Scientist: The target is bacterial phosphoheptose isomerase: MRDRIIDIINDSIHIKERILHEQIDNIIKAAKTIIASLKSGGKVLIFGNGGSAADAQHIAAEFVGRFQAERKALPAISLNTNTSILTALSNDYGYEIVFSRQIEALARPGDVAIGISTSGKARNVLLAMKKAKEMGLKTICLTGGSGGELLKCAGLCFIVPSAVTARIQEAHITIGHIICELVENGLIK

The starting minibinder is: MNFRAYSDDDLRIAQHAYRIILRELYAIGRATGLDKNPEFNAVVAALNDDLEEAKRILREHEARRRQ

Structure prediction before any mutation:
Amino acid sequence: MRDRIIDIINDSIHIKERILHEQIDNIIKAAKTIIASLKSGGKVLIFGNGGSAADAQHIAAEFVGRFQAERKALPAISLNTNTSILTALSNDYGYEIVFSRQIEALARPGDVAIGISTSGKARNVLLAMKKAKEMGLKTICLTGGSGGELLKCAGLCFIVPSAVTARIQEAHITIGHIICELVENGLIK
Amino acid sequence: MNFRAYSDDDLRIAQHAYRIILRELYAIGRATGLDKNPEFNAVVAALNDDLEEAKRILREHEARRRQ
Repeated sequence: MRDRIIDIINDSIHIKERILHEQIDNIIKAAKTIIASLKSGGKVLIFGNGGSAADAQHIAAEFVGRFQAERKALPAISLNTNTSILTALSNDYGYEIVFSRQIEALARPGDVAIGISTSGKARNVLLAMKKAKEMGLKTICLTGGSGGELLKCAGLCFIVPSAVTARIQEAHITIGHIICELVENGLIK
Repeated sequence: MNFRAYSDDDLRIAQHAYRIILRELYAIGRATGLDKNPEFNAVVAALNDDLEEAKRILREHEARRRQ
């Protein structure tokens, strides 16, 4: 049991190392993209399924509340939280459009869409990213494995180099926290 | 990554991202005893090397501007 716990932690640490080595350019670009959007009056819209829905809510809360510095609330919204919207859209049109319909209604050109899918294949995330791109949003995705179809839909995509969903999700929230700190720091200065 | 191609601003952002992860790893290593594990220490060392390279390149850029 103890050895398995150590292996899990080491695996997660190795993935963090690979993210920095392989995707530091993406981290920089994501932070700069979000800063530019927020300075121009834009907002961040974040969405995903299951554990990625929890990540979306978590990251949105860091922007609206604060992460590590006292500062003004930053506009962000998770598209996972209005159960009336989710159930009505699912019942009337199908679950695949529950995020894209909200992008259509709530987003403006210059906003940032962050789509989170550990497989890179979630259809409701794909459709929302396509809609966001069509509407002139900046598009960032958090994926895993081979990246899936999200690589083709997003202007910027993080691919966590793991096949294990739990490790991918750990990395996704780590990337989210790094970006929150960089954005917060860049806006205060 | 090729830090020599980075702007000064991008070098500062990269250093910050590395410091975030390194702070976490130093804390974990102390609290758990993982700082005695060779695999863990290799990861920390590799990230420190990257951070020091980014810092050195930025200092080189700043020195050239003062000439």

All structures and effects on binding here are a model's predictions, untested by experiment.

What happens with I21V/L34W/E39T in the binder?

Colleague: It ranks far lower, with no reliable placement on the target. Binder I21 lies against target K16, L20 and I178, and valine would fill less of that space. Threonine may not reach target H14, which E39 hydrogen-bonds, and tryptophan adds bulk to a loop that only grazes the target. Any of these could be responsible.

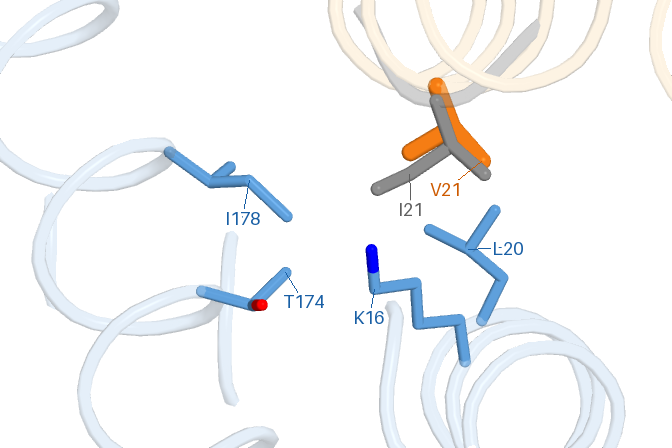
I21V overlaid on the earlier pose near target K16, L20 and I178, with the old side chain gray, the new one orange and target residues blue. Here and below, any dashes link polar atoms that lie close in one sampled model; the text goes by what most predictions agree on, which may be fewer bonds.

Scientist: And A14I/E24D/L47R?

Colleague: This scores far below the start, and its pose is uncertain. Isoleucine may crowd target I24, where binder A14 sits. Aspartate shortens the acid that pairs with target K16, and arginine puts a charge where binder L47 covers target E17, L20 and H21.

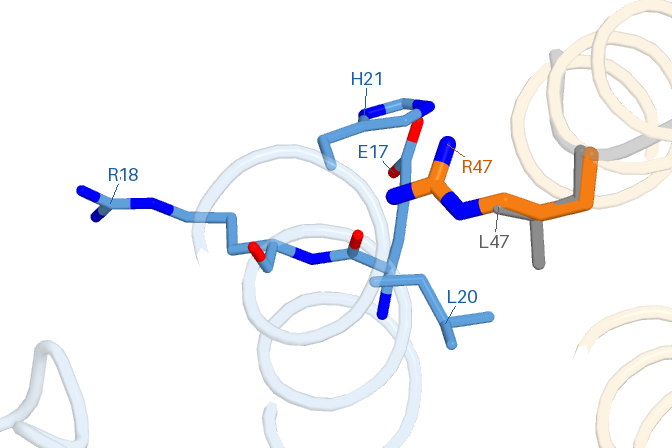
L47R overlaid on the earlier pose, with target E17, L20 and H21.

Scientist: What about A17K/E39P?

Colleague: It ranks much lower, without a dependable pose. Binder A17 faces a hydrophobic patch including target L20, I24, I178 and L182, probably a poor home for lysine. Proline removes the side chain that bonds to target H14 and may distort the binder's second helix.

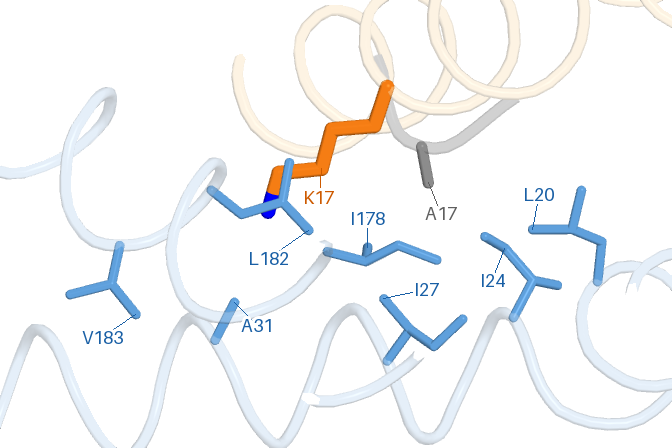
A17K overlaid on the earlier pose, among target L20, I24, I178 and L182.

Scientist: How does D50F fare alone?

Colleague: Far below the start. Binder D50, in the second helix, hydrogen-bonds to target H21. Phenylalanine cannot make that bond and is much larger, which may be why no convincing complex emerges.

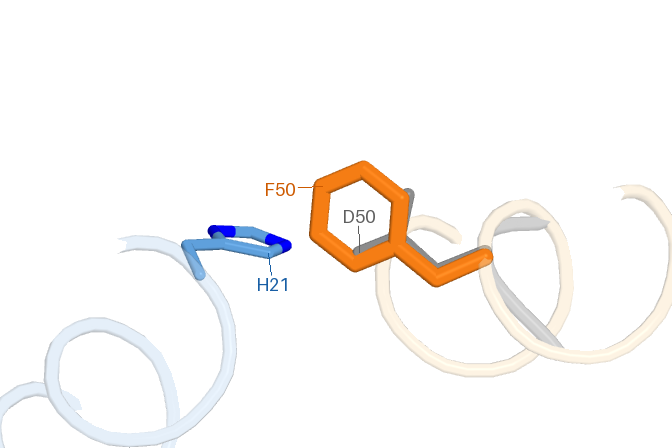
D50F overlaid on the earlier pose beside target H21.

Scientist: And I20A/N37D/R66Q?

Colleague: The mutant ranks far lower and has no trustworthy pose. Binder I20 rests against target I178 and E181, and alanine would give up much of that surface. Binder N37 only brushes target N10 and R66 has no lasting contact, so I suspect I20A, though it isn't isolated.

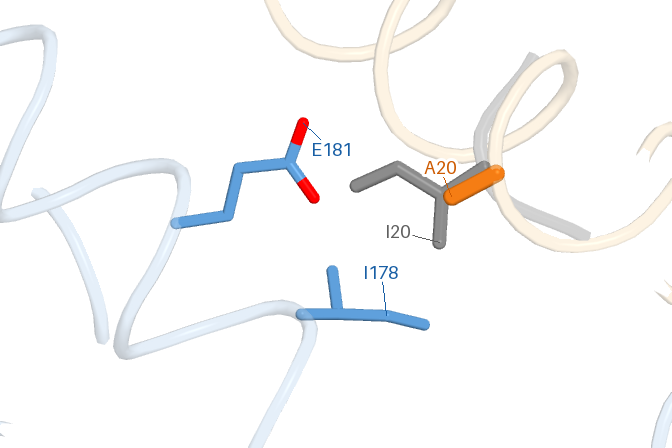
I20A with target I178 and E181.

Scientist: What does H16Q do?

Colleague: It ranks higher and becomes the current lead. Binder H16, in the first helix, hydrogen-bonds to target E181 and also touches L182 and N185. Glutamine stays against L182 but leaves E181 and bonds to N185. Its flexible amide, able to donate and accept hydrogen bonds, may suit this polar spot better than a ring.

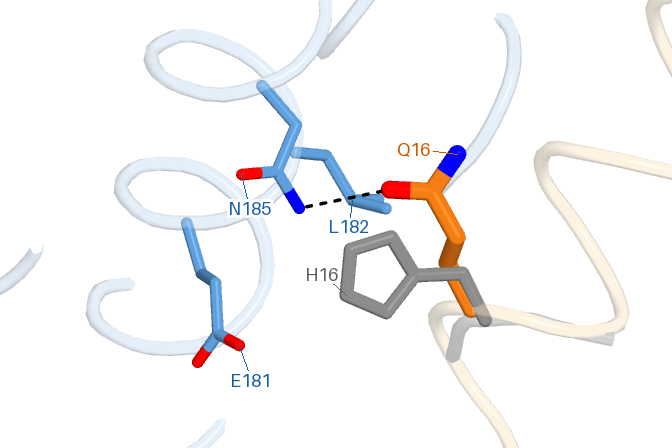
H16Q with target E181, L182 and N185.

Scientist: With Q16 in place, what about Y6L/I20E/L25I?

Colleague: That scores far below the current lead, with no settled pose. Leucine lacks the hydroxyl with which binder Y6 can bond to target D25. Glutamate at binder position 20 would face hydrophobic I178 and negative E181 on the target. Isoleucine also reshapes the side chain that meets target I13.

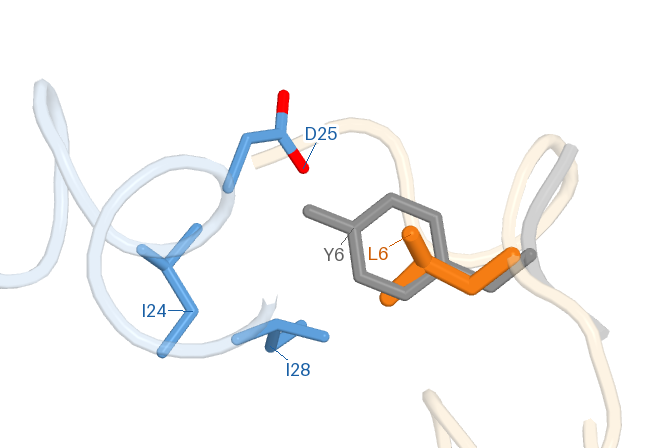
Y6L overlaid on the earlier pose, with target I24, D25 and I28.

Scientist: And E24M?

Colleague: On its own it ranks far lower. Binder E24 forms a salt bridge with target K16, which neutral methionine cannot replace. The model no longer places the binder reliably, suggesting that the charge helps here.

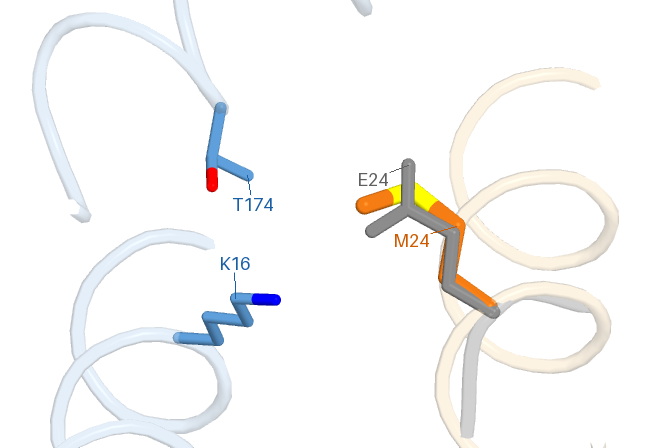
E24M overlaid on the earlier pose near target K16 and T174.

Scientist: How does D50Q compare?

Colleague: It scores below the current lead. The hydrogen bond to target H21 disappears, glutamine finds no regular partner, and binder L47 also loses touch with H21. Taken with D50F, this suggests that a short acidic side chain suits the position, and polarity alone is insufficient.

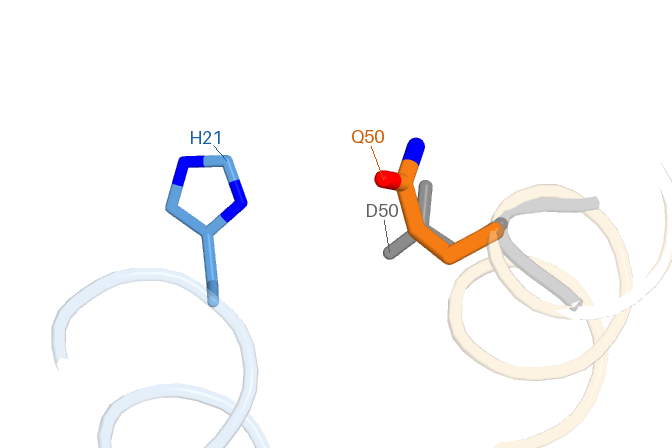
D50Q beside target H21.

Scientist: What about M1S/Y18S/E39D?

Colleague: It ranks far lower, and the docking is unreliable. Binder M1 covers target H21 and I24, while Y18 covers L20 and I24, so the serines would probably expose that patch. Aspartate also shortens the reach toward target H14.

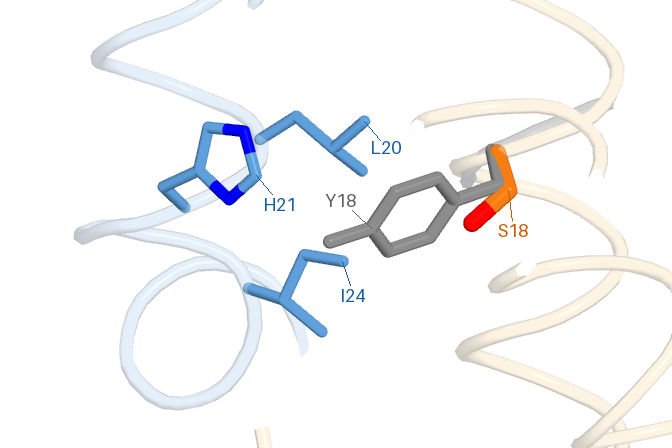
Y18S with target L20, H21 and I24.

Scientist: And I21L/N37D/E39R?

Colleague: This scores above the current lead and replaces it. At binder position 21, leucine keeps target L20 and trades I178 for K16. Binder R39 gives up glutamate's bond to target H14, lies along N10 and forms a salt bridge with D7, while D37 remains peripheral. Elsewhere, binder Y18 bonds to the backbone of target L20, A46 meets target E17, and L47 leaves target H21. The new charge pair is a plausible benefit, but the substitutions cannot be credited separately.

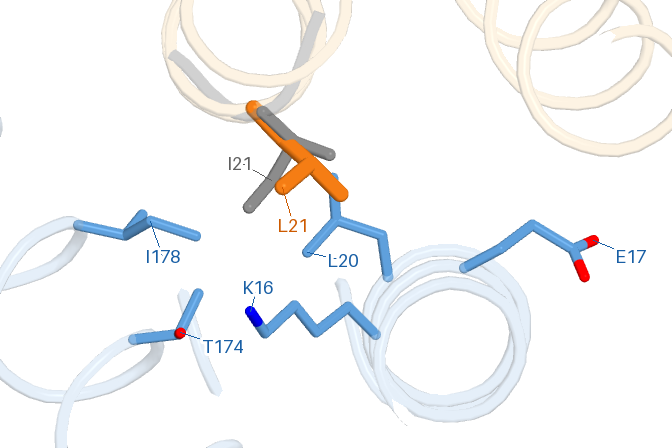
I21L with target K16, L20 and I178.

Scientist: Building on that, what does A46M/D49G give?

Colleague: A mutant that ranks far lower, with an unresolved pose. Binder A46 sits against target E17, where methionine may not fit. D49 has no persistent target contact, but glycine could loosen the binder's second helix.

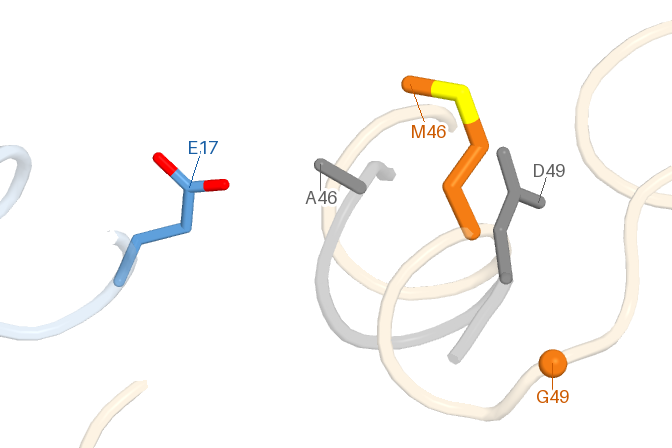
A46M/D49G overlaid on the earlier pose near target E17.

Scientist: And M1Y/I20K/L34I?

Colleague: It falls far below the current lead and lacks a credible pose. Binder I20 now touches target I178, E181 and L182. Lysine might pair with E181, but would bring charge against the hydrophobic residues. The other substitutions reshape binder M1, against target H21 and I24, and L34, against target I9, so the cause stays open.

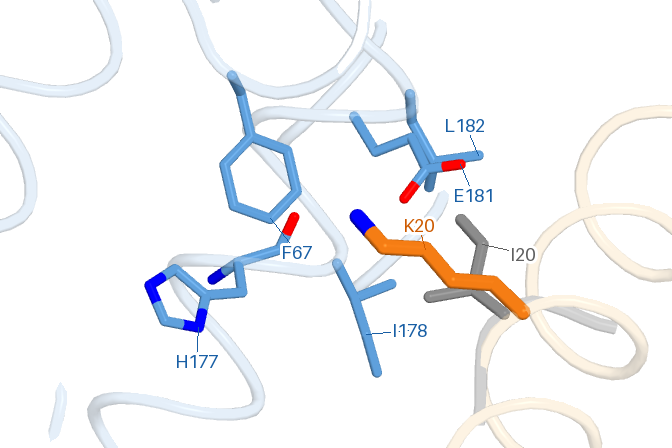
I20K overlaid on the earlier pose, with target I178, E181 and L182.

Scientist: What about F3Y/V43W?

Colleague: That ranks far lower. Tryptophan keeps the contacts of binder V43 with target I13, H14 and E17 and adds N10, while Y3 loses phenylalanine's faint touch on target I24. Binder M1 loses target H21, Y6 no longer lies against target D25, and Y18 loses its bond to the target backbone. The large ring may shift the binder, costing contacts far away.

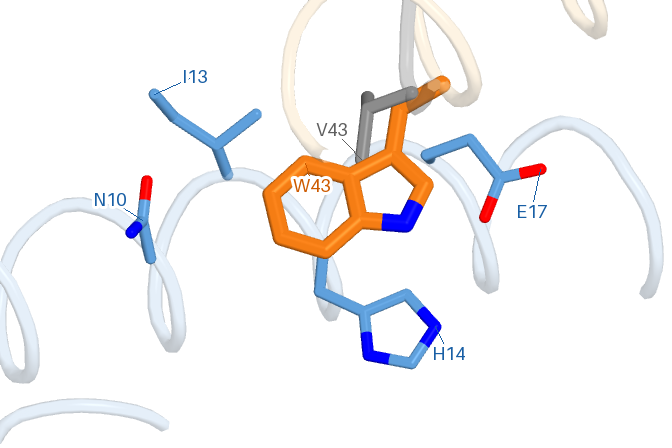
V43W with target N10, I13, H14 and E17.

Scientist: And M1I alone?

Colleague: It scores below the current lead. Isoleucine touches target H21 and I24 just as methionine does, so the contacts don't explain the drop.

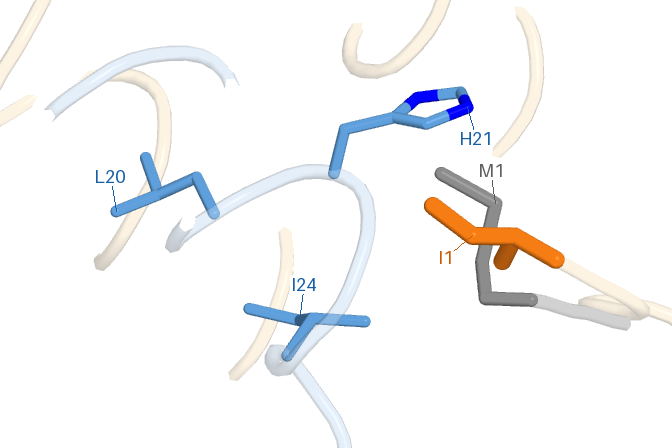
M1I with target H21 and I24.

Scientist: How does N2D/V43E do?

Colleague: It ranks higher and takes over as the current lead. Binder E43 stays against target I13 and H14 and adds a hydrogen bond to H14, although it and binder D50 now lie near the like charge of target E17. Binder R39 switches its salt bridge from target D7 to D11, D50 settles against target H21, and Y18 loses its backbone bond. Position 2 has no sustained contact either way, so E43 is the likelier contributor, though it isn't tested alone.

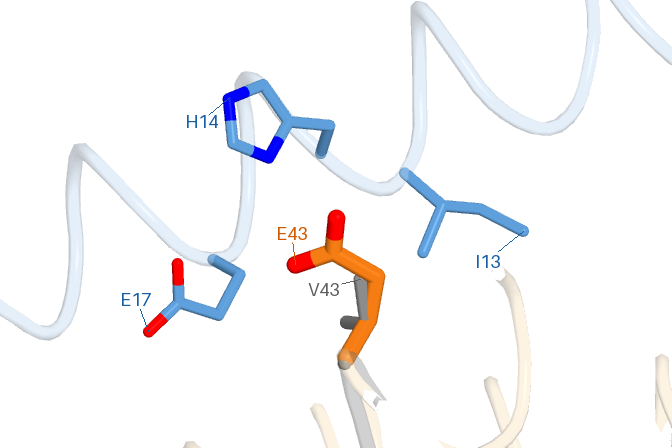
V43E with target I13, H14 and E17.

Scientist: Which design is best overall?

Colleague: That one, carrying N2D/H16Q/I21L/N37D/E39R/V43E. It ranks far above the start, and its predicted interface is confident.

Its sequence is: MDFRAYSDDDLRIAQQAYRILLRELYAIGRATGLDKDPRFNAEVAALNDDLEEAKRILREHEARRRQ

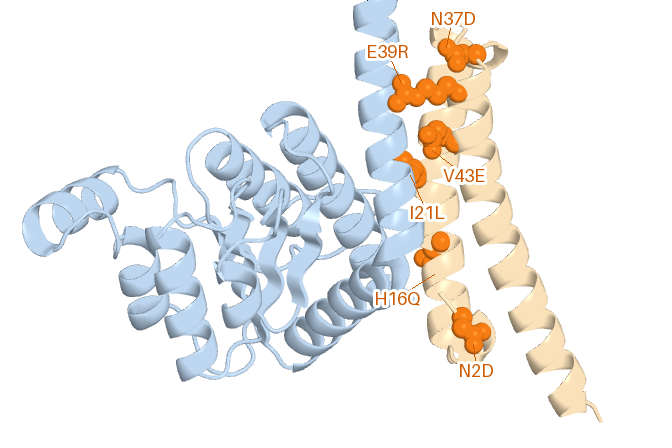
The final complex, with the target pale blue, the binder pale orange and side chains that differ from the start as orange spheres.

Scientist: So what does this target want from a binder?

Colleague: The predictions favor hydrophobic cover for its helices. Binder M1, A14 and Y18 cover target I24, binder I13 and I20 reach target I28, I178 and L182, binder L21 and L47 meet target L20, and binder L25 and F40 meet target I13.

Around that core, they favor matched polar partners. Binder Q16 bonds to target N185, D50 to H21, E43 to H14 and Y6 to D25, while binder D10, R23 and R39 pair with target K32, E181 and D11. Single substitutions support glutamine at 16, aspartate at 50, methionine at 1 and glutamate at 24, although the E24 salt bridge is not among the final design's contacts.

Less certainly, since these changes come in groups, the predictions disfavor charge at binder positions 17, 20 and 47, shrinking 18, 20 or 21, extra bulk at 14, 43 or 46, and proline or glycine in the second helix.